A phenylalanine stands out on the helical face of this DUF433 domain-containing protein. It is the only aromatic residue of the site, set among isoleucines and bordered by charged side chains, and it faces a minibinder of 77 residues folded into three helices.

The target has the sequence: MVELSLTQTTPLVQEADGTVRIPGSRVTLDTLVGAFQKGATAEQIQDSFPSISLRQIYGAIAYYLEHEAEVEAYLKMRRAEAETIRHEIESQQDTSGFKARIRARRAKLIRSP

The binder starts as: SKAQKFKNKVFKKIKILFKVLYKILDEVSEEVSIEELVELLKEEIDKVVEFIEEATKKSKSSKVADTSIEYLRGLVQ

Co-folded model of the target and the binder:
């Protein structure tokens, strides 16, 4: 008779700043869930992030599916925190003025051949 | 804290970068194509992106790093 181990460690770690990611990589739970929600297969995700394994991808997706409400709350908080940081960055220099000058340059219909 | 020090260093690099970017915008002729202008700007932006990526190889403050890189890459979109 073959005995199977039925317990596995979820392939996720949480950093001191609260970020959840794949151990040994910079790939976040945010990235994996986002790709999964857009219909990407685990194999397609691995093509984009060849340093992580299919086991890690499937394990992270399985965690999300088991804990959908908690992960969605985590992602919502993460987006809000990122927005706060982005506003801080944008306020340190004239971001809108810079982008406006680029838009003005792009709006001219004459482009060099 | 180490996280706050990293954030301050990144923000300072971005401020210095903007001085360079505005100098390029002010000095480059309007006859230069938008494609050439964007390439010049991206060269400078990418130096700061590479600094942030190198500084966070050991999984330091990833929220500040990730947000900063997104911001930087969006400047010339």
């Amino acid at each position: 008779m073959v005995e199977l181990s039925l317990t596995q460690t979820t392939p996720l770690v949480q950093e001191a700043d609260g970020t959840v990611r794949i151990p040994g990589s910079r790939v976040t739970l945010d990235t994996l869930v986002g790709a999964f929600q857009k219909g990407a297969t685990a194999e397609q995700i691995q093509d984009s992030f060849p340093s992580i394994s299919l086991r890690q991808i499937y394990g992270a997706i399985a965690y999300y599916l088991e804990h959908e409400a908690e992960v969605e709350a985590y992602l919502k908080m993460r987006r809000a925190e990122a927005e706060t940081i982005r506003h801080e960055i944008e306020s340190q220099q004239d971001t809108s003025g810079f982008k406006a000058r680029i838009r003005a340059r792009r709006a001219k219909l004459i482009r060099s051949p | 804290s180490k996280a706050q020090k990293f954030k301050n260093k990144v923000f300072k690099k971005i401020k210095i970068l903007f001085k360079v970017l505005y100098k390029i915008l002010d000095e480059v002729s309007e006859e230069v194509s938008i494609e050439e202008l964007v390439e010049l700007l991206k060269e400078e932006i990418d130096k700061v992106v590479e600094f942030i990526e190198e500084a966070t190889k050991k999984s330091k403050s990833s929220k500040v790093a990730d947000t900063s890189i997104e911001y930087l890459r969006g400047l010339v979109q």

In the starting complex, that phenylalanine, target Phe98, is surrounded by binder Phe18, Leu21, Tyr22, Leu25, Leu41, Leu75 and Val76. Binder Phe11 and Tyr71 meet target Ile89, while the beginning of the binder's third helix reaches target Asp17, Arg78 and Glu81. Every structure described here, and every gain, loss or lack of effect, is estimated by computation rather than measured. Each variant carries two changes to the binder and is compared with the incumbent, the best design up to that point.

The first variant has arginine in place of Lys15 and leucine in place of Val38, and predicted binding is about the same. Arginine reproduces the lysine's hydrogen bond and packing with target Gln92. The longer leucine reaches from the second helix to target Ile102, but the pair brings no net benefit and is not kept.

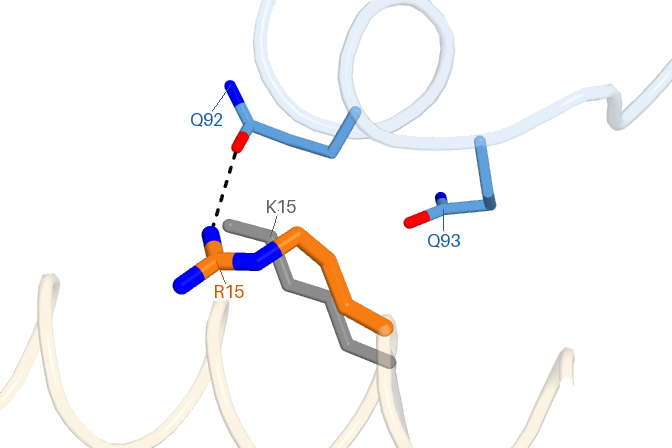
Arginine in place of Lys15 beside target Gln92 and Gln93, with the old side chain gray, the new one orange and target residues blue. Throughout, dashed lines are the polar contacts of just the one model drawn; the discussion ignores those that don't recur across predictions.

Asparagine in place of Phe18, with isoleucine in place of Val32, is predicted to weaken binding. The first-helix ring lies across target Gln93, Thr95 and Phe98, a surface the small, polar asparagine largely vacates. In the following loop, position 32 loses its backbone hydrogen bond to target Arg105, so either change could be responsible.

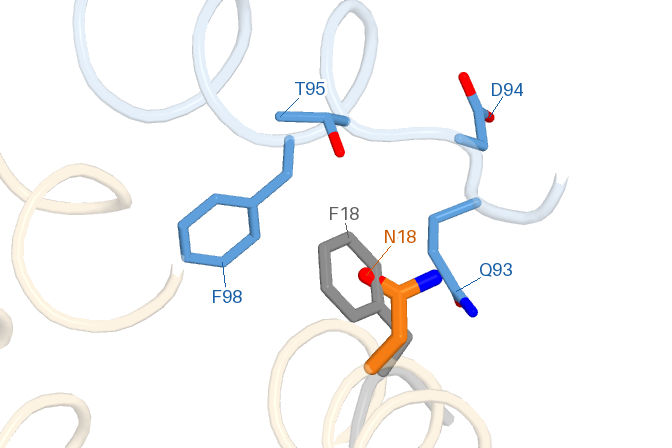
Asparagine in place of Phe18, with target Gln93, Asp94, Thr95 and Phe98.

Pairing arginine in place of Lys15 with phenylalanine in place of Leu41 leaves the modelled interaction essentially unchanged. The new ring touches target Ile102 as well as Phe98. However, binder Leu75 leaves Phe98 and binder Leu25 loses its backbone hydrogen bond to target Arg101, which may offset the added packing.

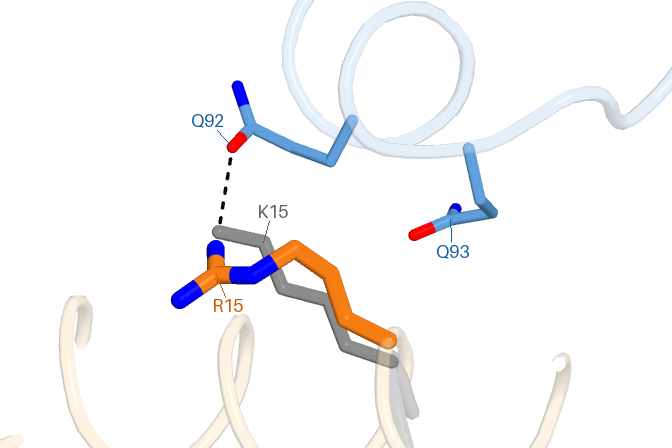
Arginine in place of Lys15, near target Gln92 and Gln93.

Leucine in place of Phe11 and aspartate in place of Gln77 are together expected to make little difference. Leucine gives up target Gln92 but still covers Glu88 and Ile89. The binder's terminal residue bonds to target Arg106 through its backbone, which aspartate also supplies.

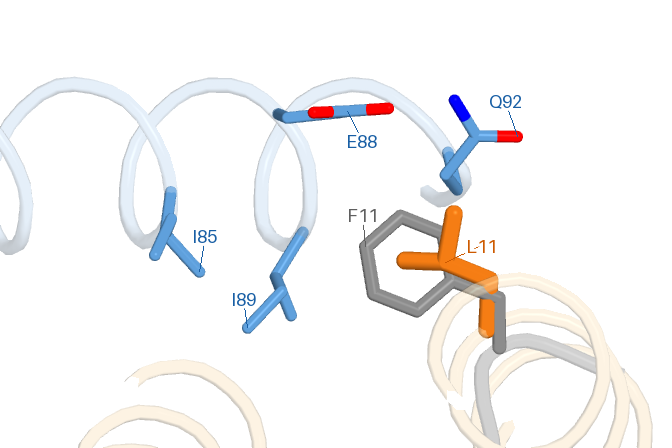
Leucine in place of Phe11, facing target Ile85, Glu88, Ile89 and Gln92.

With aspartate in place of Glu53 and glutamate in place of Ser59, predicted binding again holds level. Both positions lie late in the second helix, at the margin of the interface. Neither original residue engages the target firmly, and the replacements only graze target Arg26.

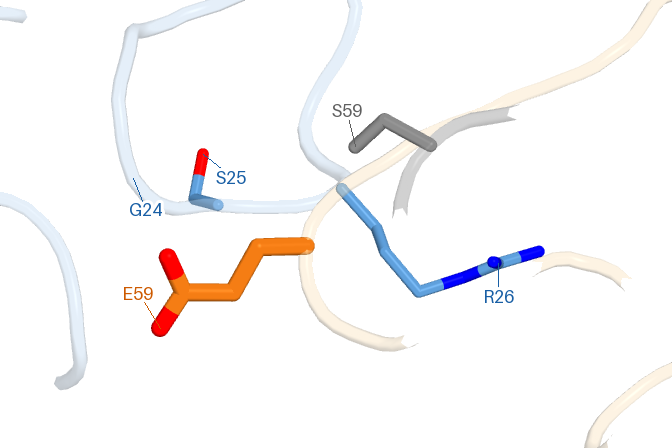
Glutamate in place of Ser59 near target Gly24, Ser25 and Arg26, with the old binder laid onto the new pose.

Histidine in place of Lys63, together with leucine in place of Val64, is predicted to strengthen binding. At the start of the third helix, the lysine's salt bridge to target Glu81 gives way to a ring that rests on target Arg78 and Glu81 and hydrogen bonds to Arg78. Leucine settles against target Ile85, which valine scarcely reaches, and binder Thr67 gains contact with target Ala82. A closer local fit is the likely explanation, although neither change can be credited alone. This variant becomes the incumbent.

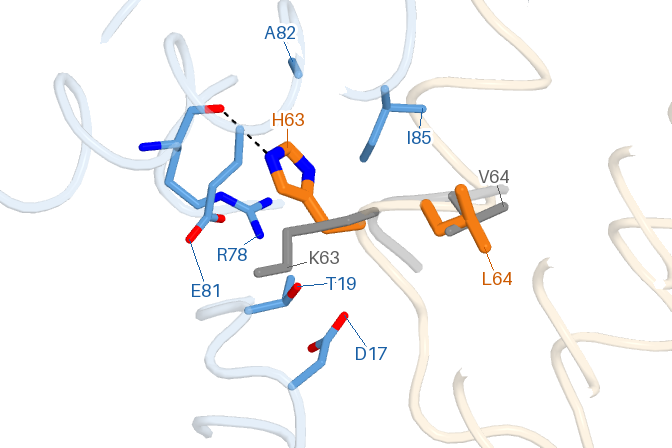
Histidine in place of Lys63 and leucine in place of Val64, among target Asp17, Arg78, Glu81, Ala82 and Ile85.

On this background, arginine in place of Lys15 with valine in place of Leu72 has no appreciable predicted effect. Arginine restores a hydrogen bond to target Gln92, which the incumbent's lysine only brushes, while binder His63 loses its packing against target Glu81. Position 72 has no lasting target contact in either form.

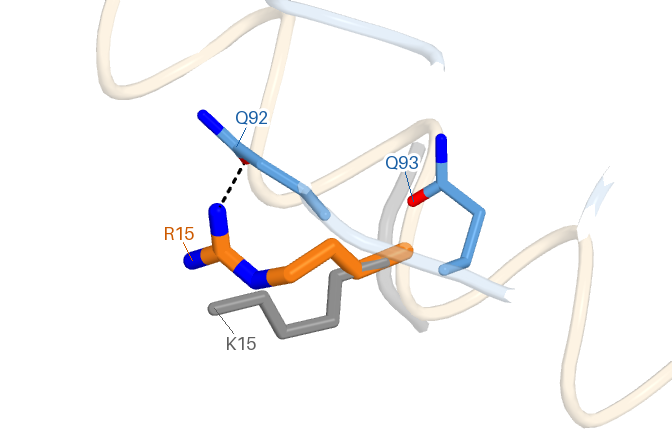
Target Gln92 and Gln93 alongside arginine in place of binder Lys15.

The next variant puts glutamine in place of Tyr22 and phenylalanine in place of His63, and the modelled interaction gets weaker. Glutamine surrenders the tyrosine's packing on target Phe98 and its hydrogen bonds to the backbone of Asp94 and Phe98. Phenylalanine extends onto target Ala82 and Ile85, but its ring cannot hydrogen bond to Arg78. Lost polar contacts at either position could contribute.

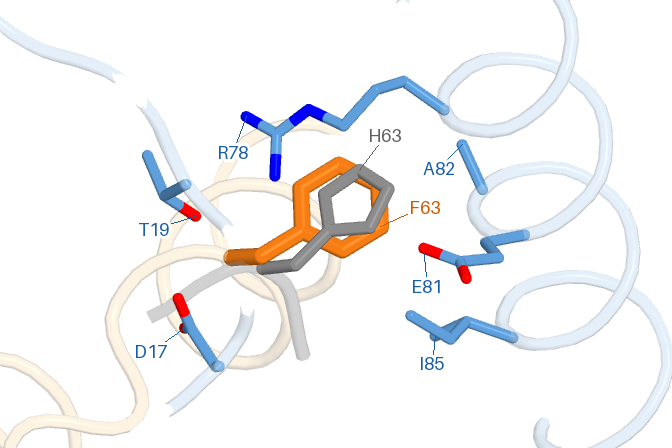
Phenylalanine in place of His63, with target Asp17, Arg78, Glu81, Ala82 and Ile85.

Glycine in place of Phe11 and arginine in place of Leu41 are expected to hurt greatly. Glycine has no side chain to cover target Glu88 and Ile89, and arginine abandons the leucine's contact with target Phe98. The binder shifts, taking its Phe18 off target Thr95 and Phe98 and breaking the salt bridge from its Lys7 to Glu88. A glycine within a helix and a charge among nonpolar residues may also unsettle the fold.

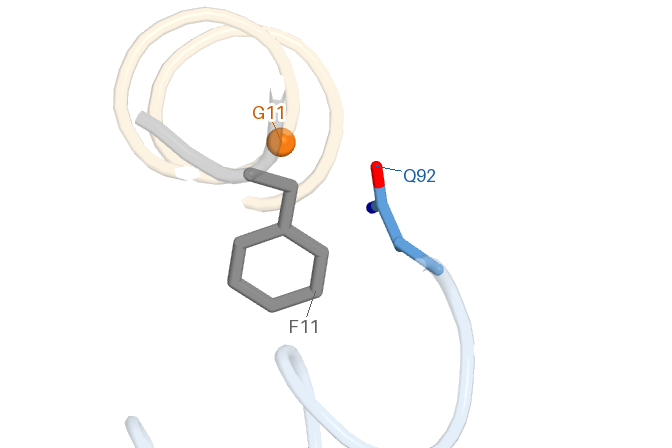
Glycine in place of Phe11 near target Gln92, with the old binder superimposed on the new pose.

For histidine in place of Phe18 combined with glutamate in place of His63, predicted binding is much weaker. His18 retains target Gln93 and Thr95 but loses Phe98. Glu63 forfeits the hydrogen bonds to target Arg78 and brings a negative charge close to target Glu81, while binder Leu64 comes off target Ile85. Repulsion in one region plausibly compounds poorer packing in the other.

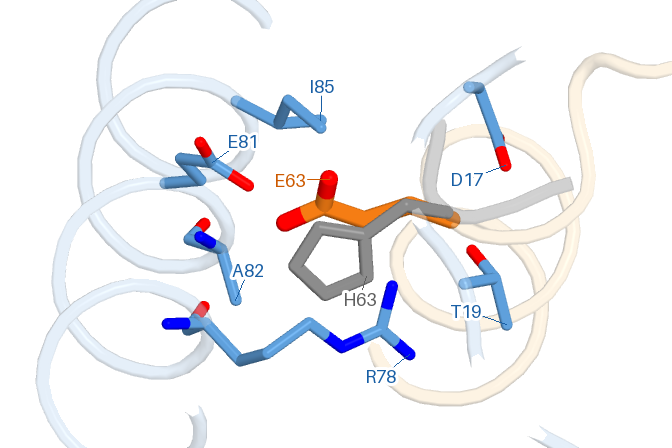
Glutamate in place of His63, beside target Asp17, Arg78, Glu81 and Ile85.

With leucine in place of Val38 and lysine in place of Glu43, the modelled interaction gets stronger. Valine only skims target Arg106, whereas leucine lies against target Ile102, a suitable nonpolar partner. Binder Tyr71 also moves from target Thr95 to touch Arg86 and hydrogen bond with Glu90. Position 43 has no stable target contact, yet Leu38 brings no gain in its earlier pairing, so the contacts do not settle which change matters. Both pass into the new incumbent.

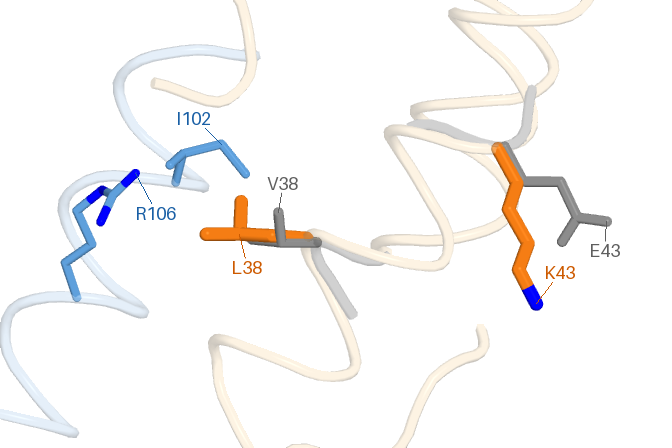
Leucine in place of Val38 and lysine in place of Glu43, with target Ile102 and Arg106.

Glutamate in place of Ser62 and asparagine in place of His63 are predicted to weaken binding. Glutamate gains a salt bridge to target Arg26, but replaces the serine's hydrogen bond to target Glu15 with a close approach of like charges. Asparagine bonds to target Glu81 while losing the histidine's bond to the Arg78 backbone. The new polar contacts apparently fail to repay these costs.

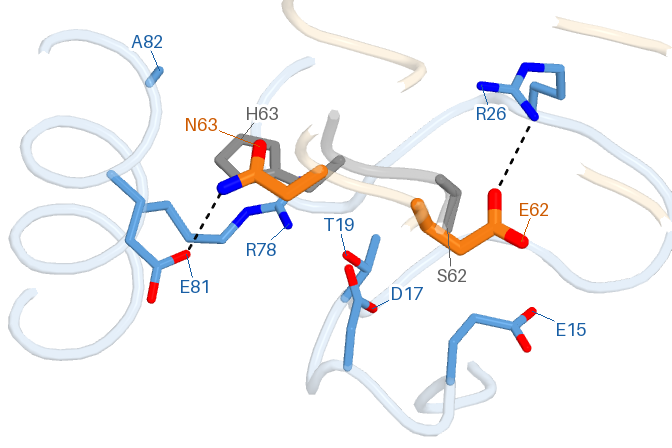
Glutamate in place of Ser62 and asparagine in place of His63, among target Glu15, Asp17, Arg26, Arg78 and Glu81.

Tyrosine in place of Leu21, accompanied by aspartate in place of Ile34, is expected to hurt. Both new residues engage target Arg101, by a hydrogen bond and a salt bridge respectively. Yet the isoleucine's packing along target Arg105, Arg106 and Leu109 disappears, as does that of binder Tyr22 on target Gly97 and Phe98. This suggests that the packing is worth more than the added polar pairing.

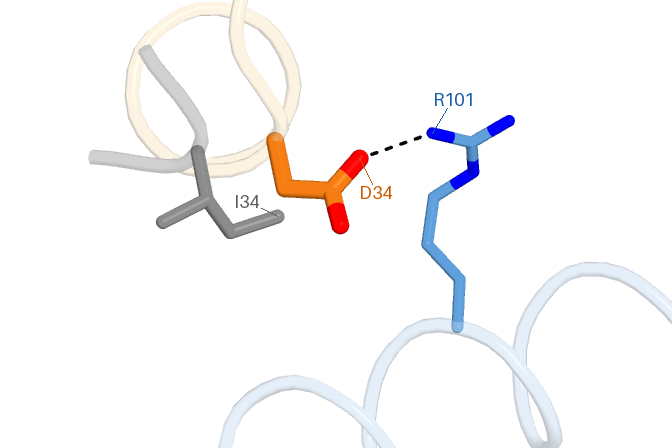
Aspartate in place of Ile34 beside target Arg101, with the old binder overlaid on the new pose.

When phenylalanine in place of His63 is combined with asparagine in place of Gln77, predicted binding is weaker. The ring again covers more surface but loses the hydrogen bond to the backbone of target Arg78, and the terminal residue no longer bonds to target Arg106. Both variants containing Phe63 fare poorly, which suggests that histidine's polar nitrogens matter, though neither isolates the change.

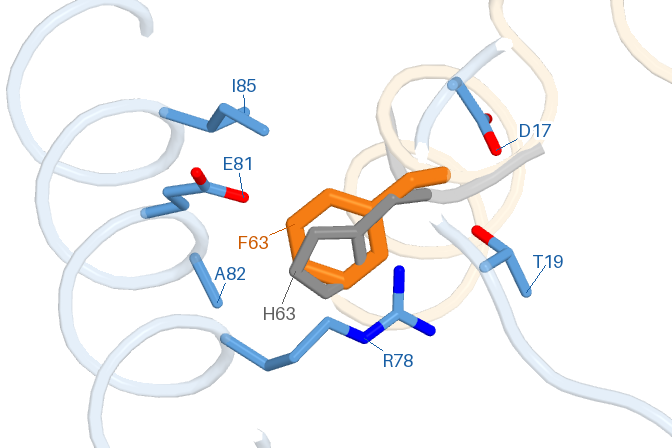
Phenylalanine in place of His63, facing target Arg78, Glu81, Ala82 and Ile85.

Arginine in place of Lys15 with serine in place of Glu30 is predicted to be roughly neutral. Arginine once more bonds to target Gln92, while serine drops the loop's salt bridge to target Lys108. These peripheral contacts may count for little, or their effects may cancel.

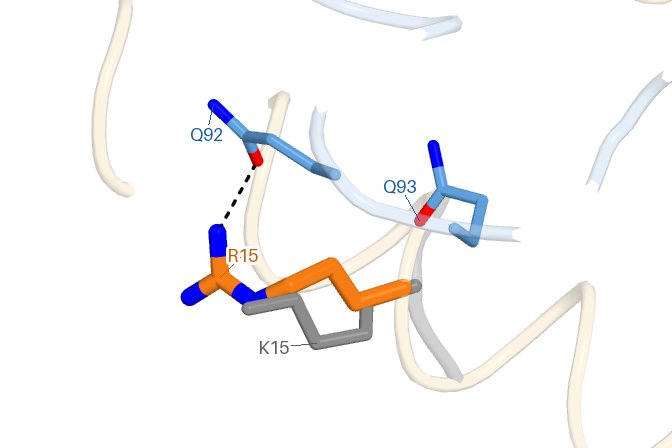
Arginine in place of Lys15, shown with target Gln92 and Gln93.

Given isoleucine in place of Leu41 and leucine in place of Thr67, the modelled interaction gets much weaker. Isoleucine still meets target Phe98, and Leu67 adds target Glu81 to the threonine's contacts with Ala82 and Ile85. Nearby, however, binder Ser62 and His63 lose their hydrogen bonds to target Glu15 and Arg78, and binder Leu75 leaves Phe98. The bulkier Leu67 may displace the third helix, but the contacts do not fully explain so large a loss.

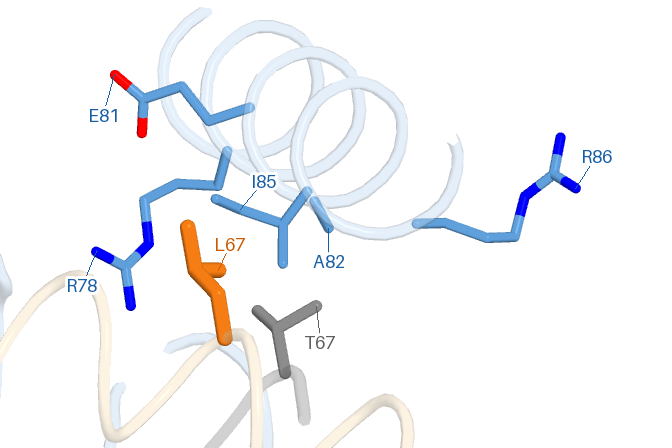
Leucine in place of Thr67, with target Arg78, Glu81, Ala82, Ile85 and Arg86.

Leucine in place of Phe18 and glycine in place of Asp66 are predicted to weaken binding sharply. The binder cannot be placed reliably on the target, so its new contacts are unknown. In the incumbent, Phe18 covers target Gln93, Thr95 and Phe98, and Asp66 forms a salt bridge with target Arg26. Disturbing both regions at once may leave too little to fix its orientation.

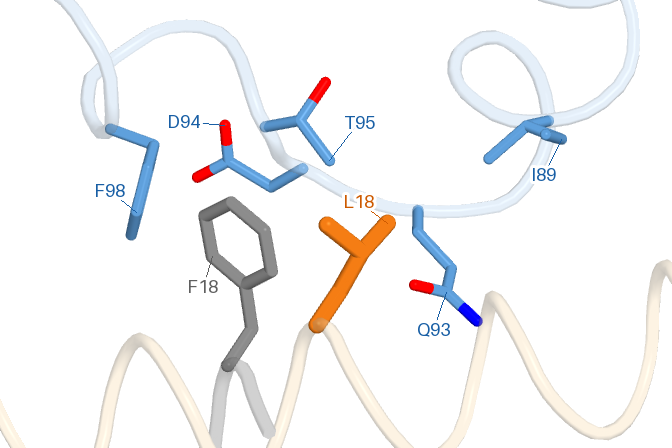
Leucine in place of Phe18, with target Ile89, Gln93, Thr95 and Phe98.

Asparagine in place of Phe11 together with lysine in place of Ser61 gives weaker predicted binding. Asparagine keeps target Gln92 but loses Glu88 and Ile89, the contacts preserved by the tolerated leucine. Lysine, in the loop before the third helix, lies against target Arg21 and Arg26, where its positive charge is probably unfavorable. Neighboring binder Ser62 also loses its hydrogen bonds to target Glu15 and Asp17.

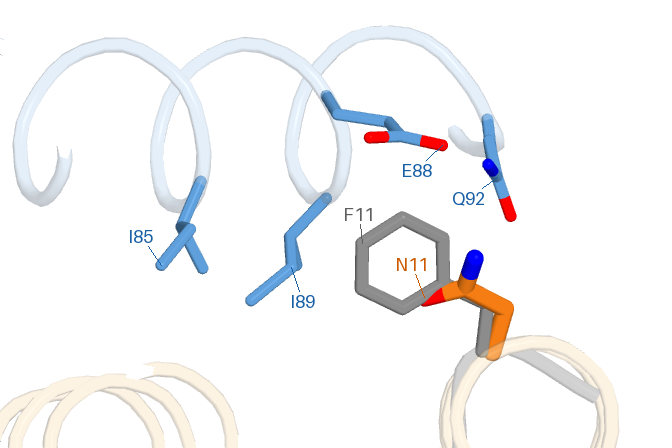
Asparagine in place of Phe11, opposite target Ile85, Glu88, Ile89 and Gln92.

The best design overall therefore carries Leu38, Lys43, His63 and Leu64. Its predicted binding is much stronger than that of the starting design, and its interface is modelled with confidence.

Its sequence is: SKAQKFKNKVFKKIKILFKVLYKILDEVSEEVSIEELLELLKKEIDKVVEFIEEATKKSKSSHLADTSIEYLRGLVQ

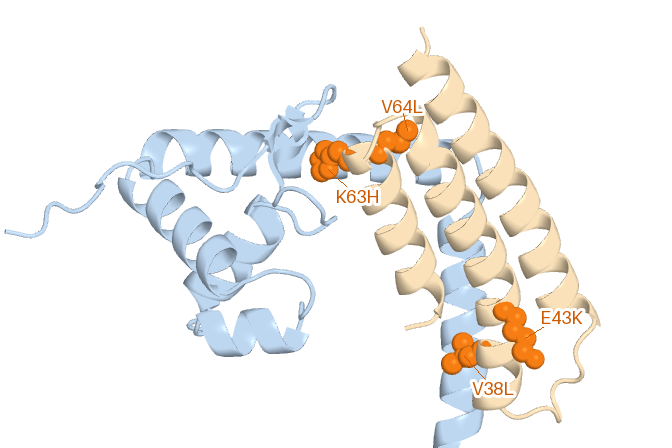
The whole final complex, with the target pale blue, the binder pale orange and the side chains that differ from the start as orange spheres.

The predictions favor a binder that covers the target's nonpolar surface from Ile85 to Leu109. Target Phe98 is enclosed by the binder's aromatic Phe18 and Tyr22 and its leucines at 21, 25, 41 and 75. On one side, aliphatic residues at binder positions 34 and 38 extend the packing to target Leu109 and Ile102. On the other, binder Tyr71 and a large hydrophobic residue at 11, either phenylalanine or leucine, cover target Ile89. At the start of the third helix, the favored arrangement is serine at 62 near target Glu15, histidine at 63 to both pack and hydrogen bond with target Arg78, leucine at 64 against target Ile85, aspartate at 66 opposite target Arg26, and a compact threonine at 67.

Because the changes come in pairs, these preferences remain inferences. The predictions tolerate the substitutions tried at binder positions 15, 30, 53, 59 and 72. They disfavor designs that lose the hydrophobic side chain at 11, 34 or 41, replace the rings at 18, 22 or 63, add bulk at 67, put glycine into a helix, or bring like charge near target Glu15, Arg26 or Glu81. Against this target, a new salt bridge is not expected to make up for packing lost along the way.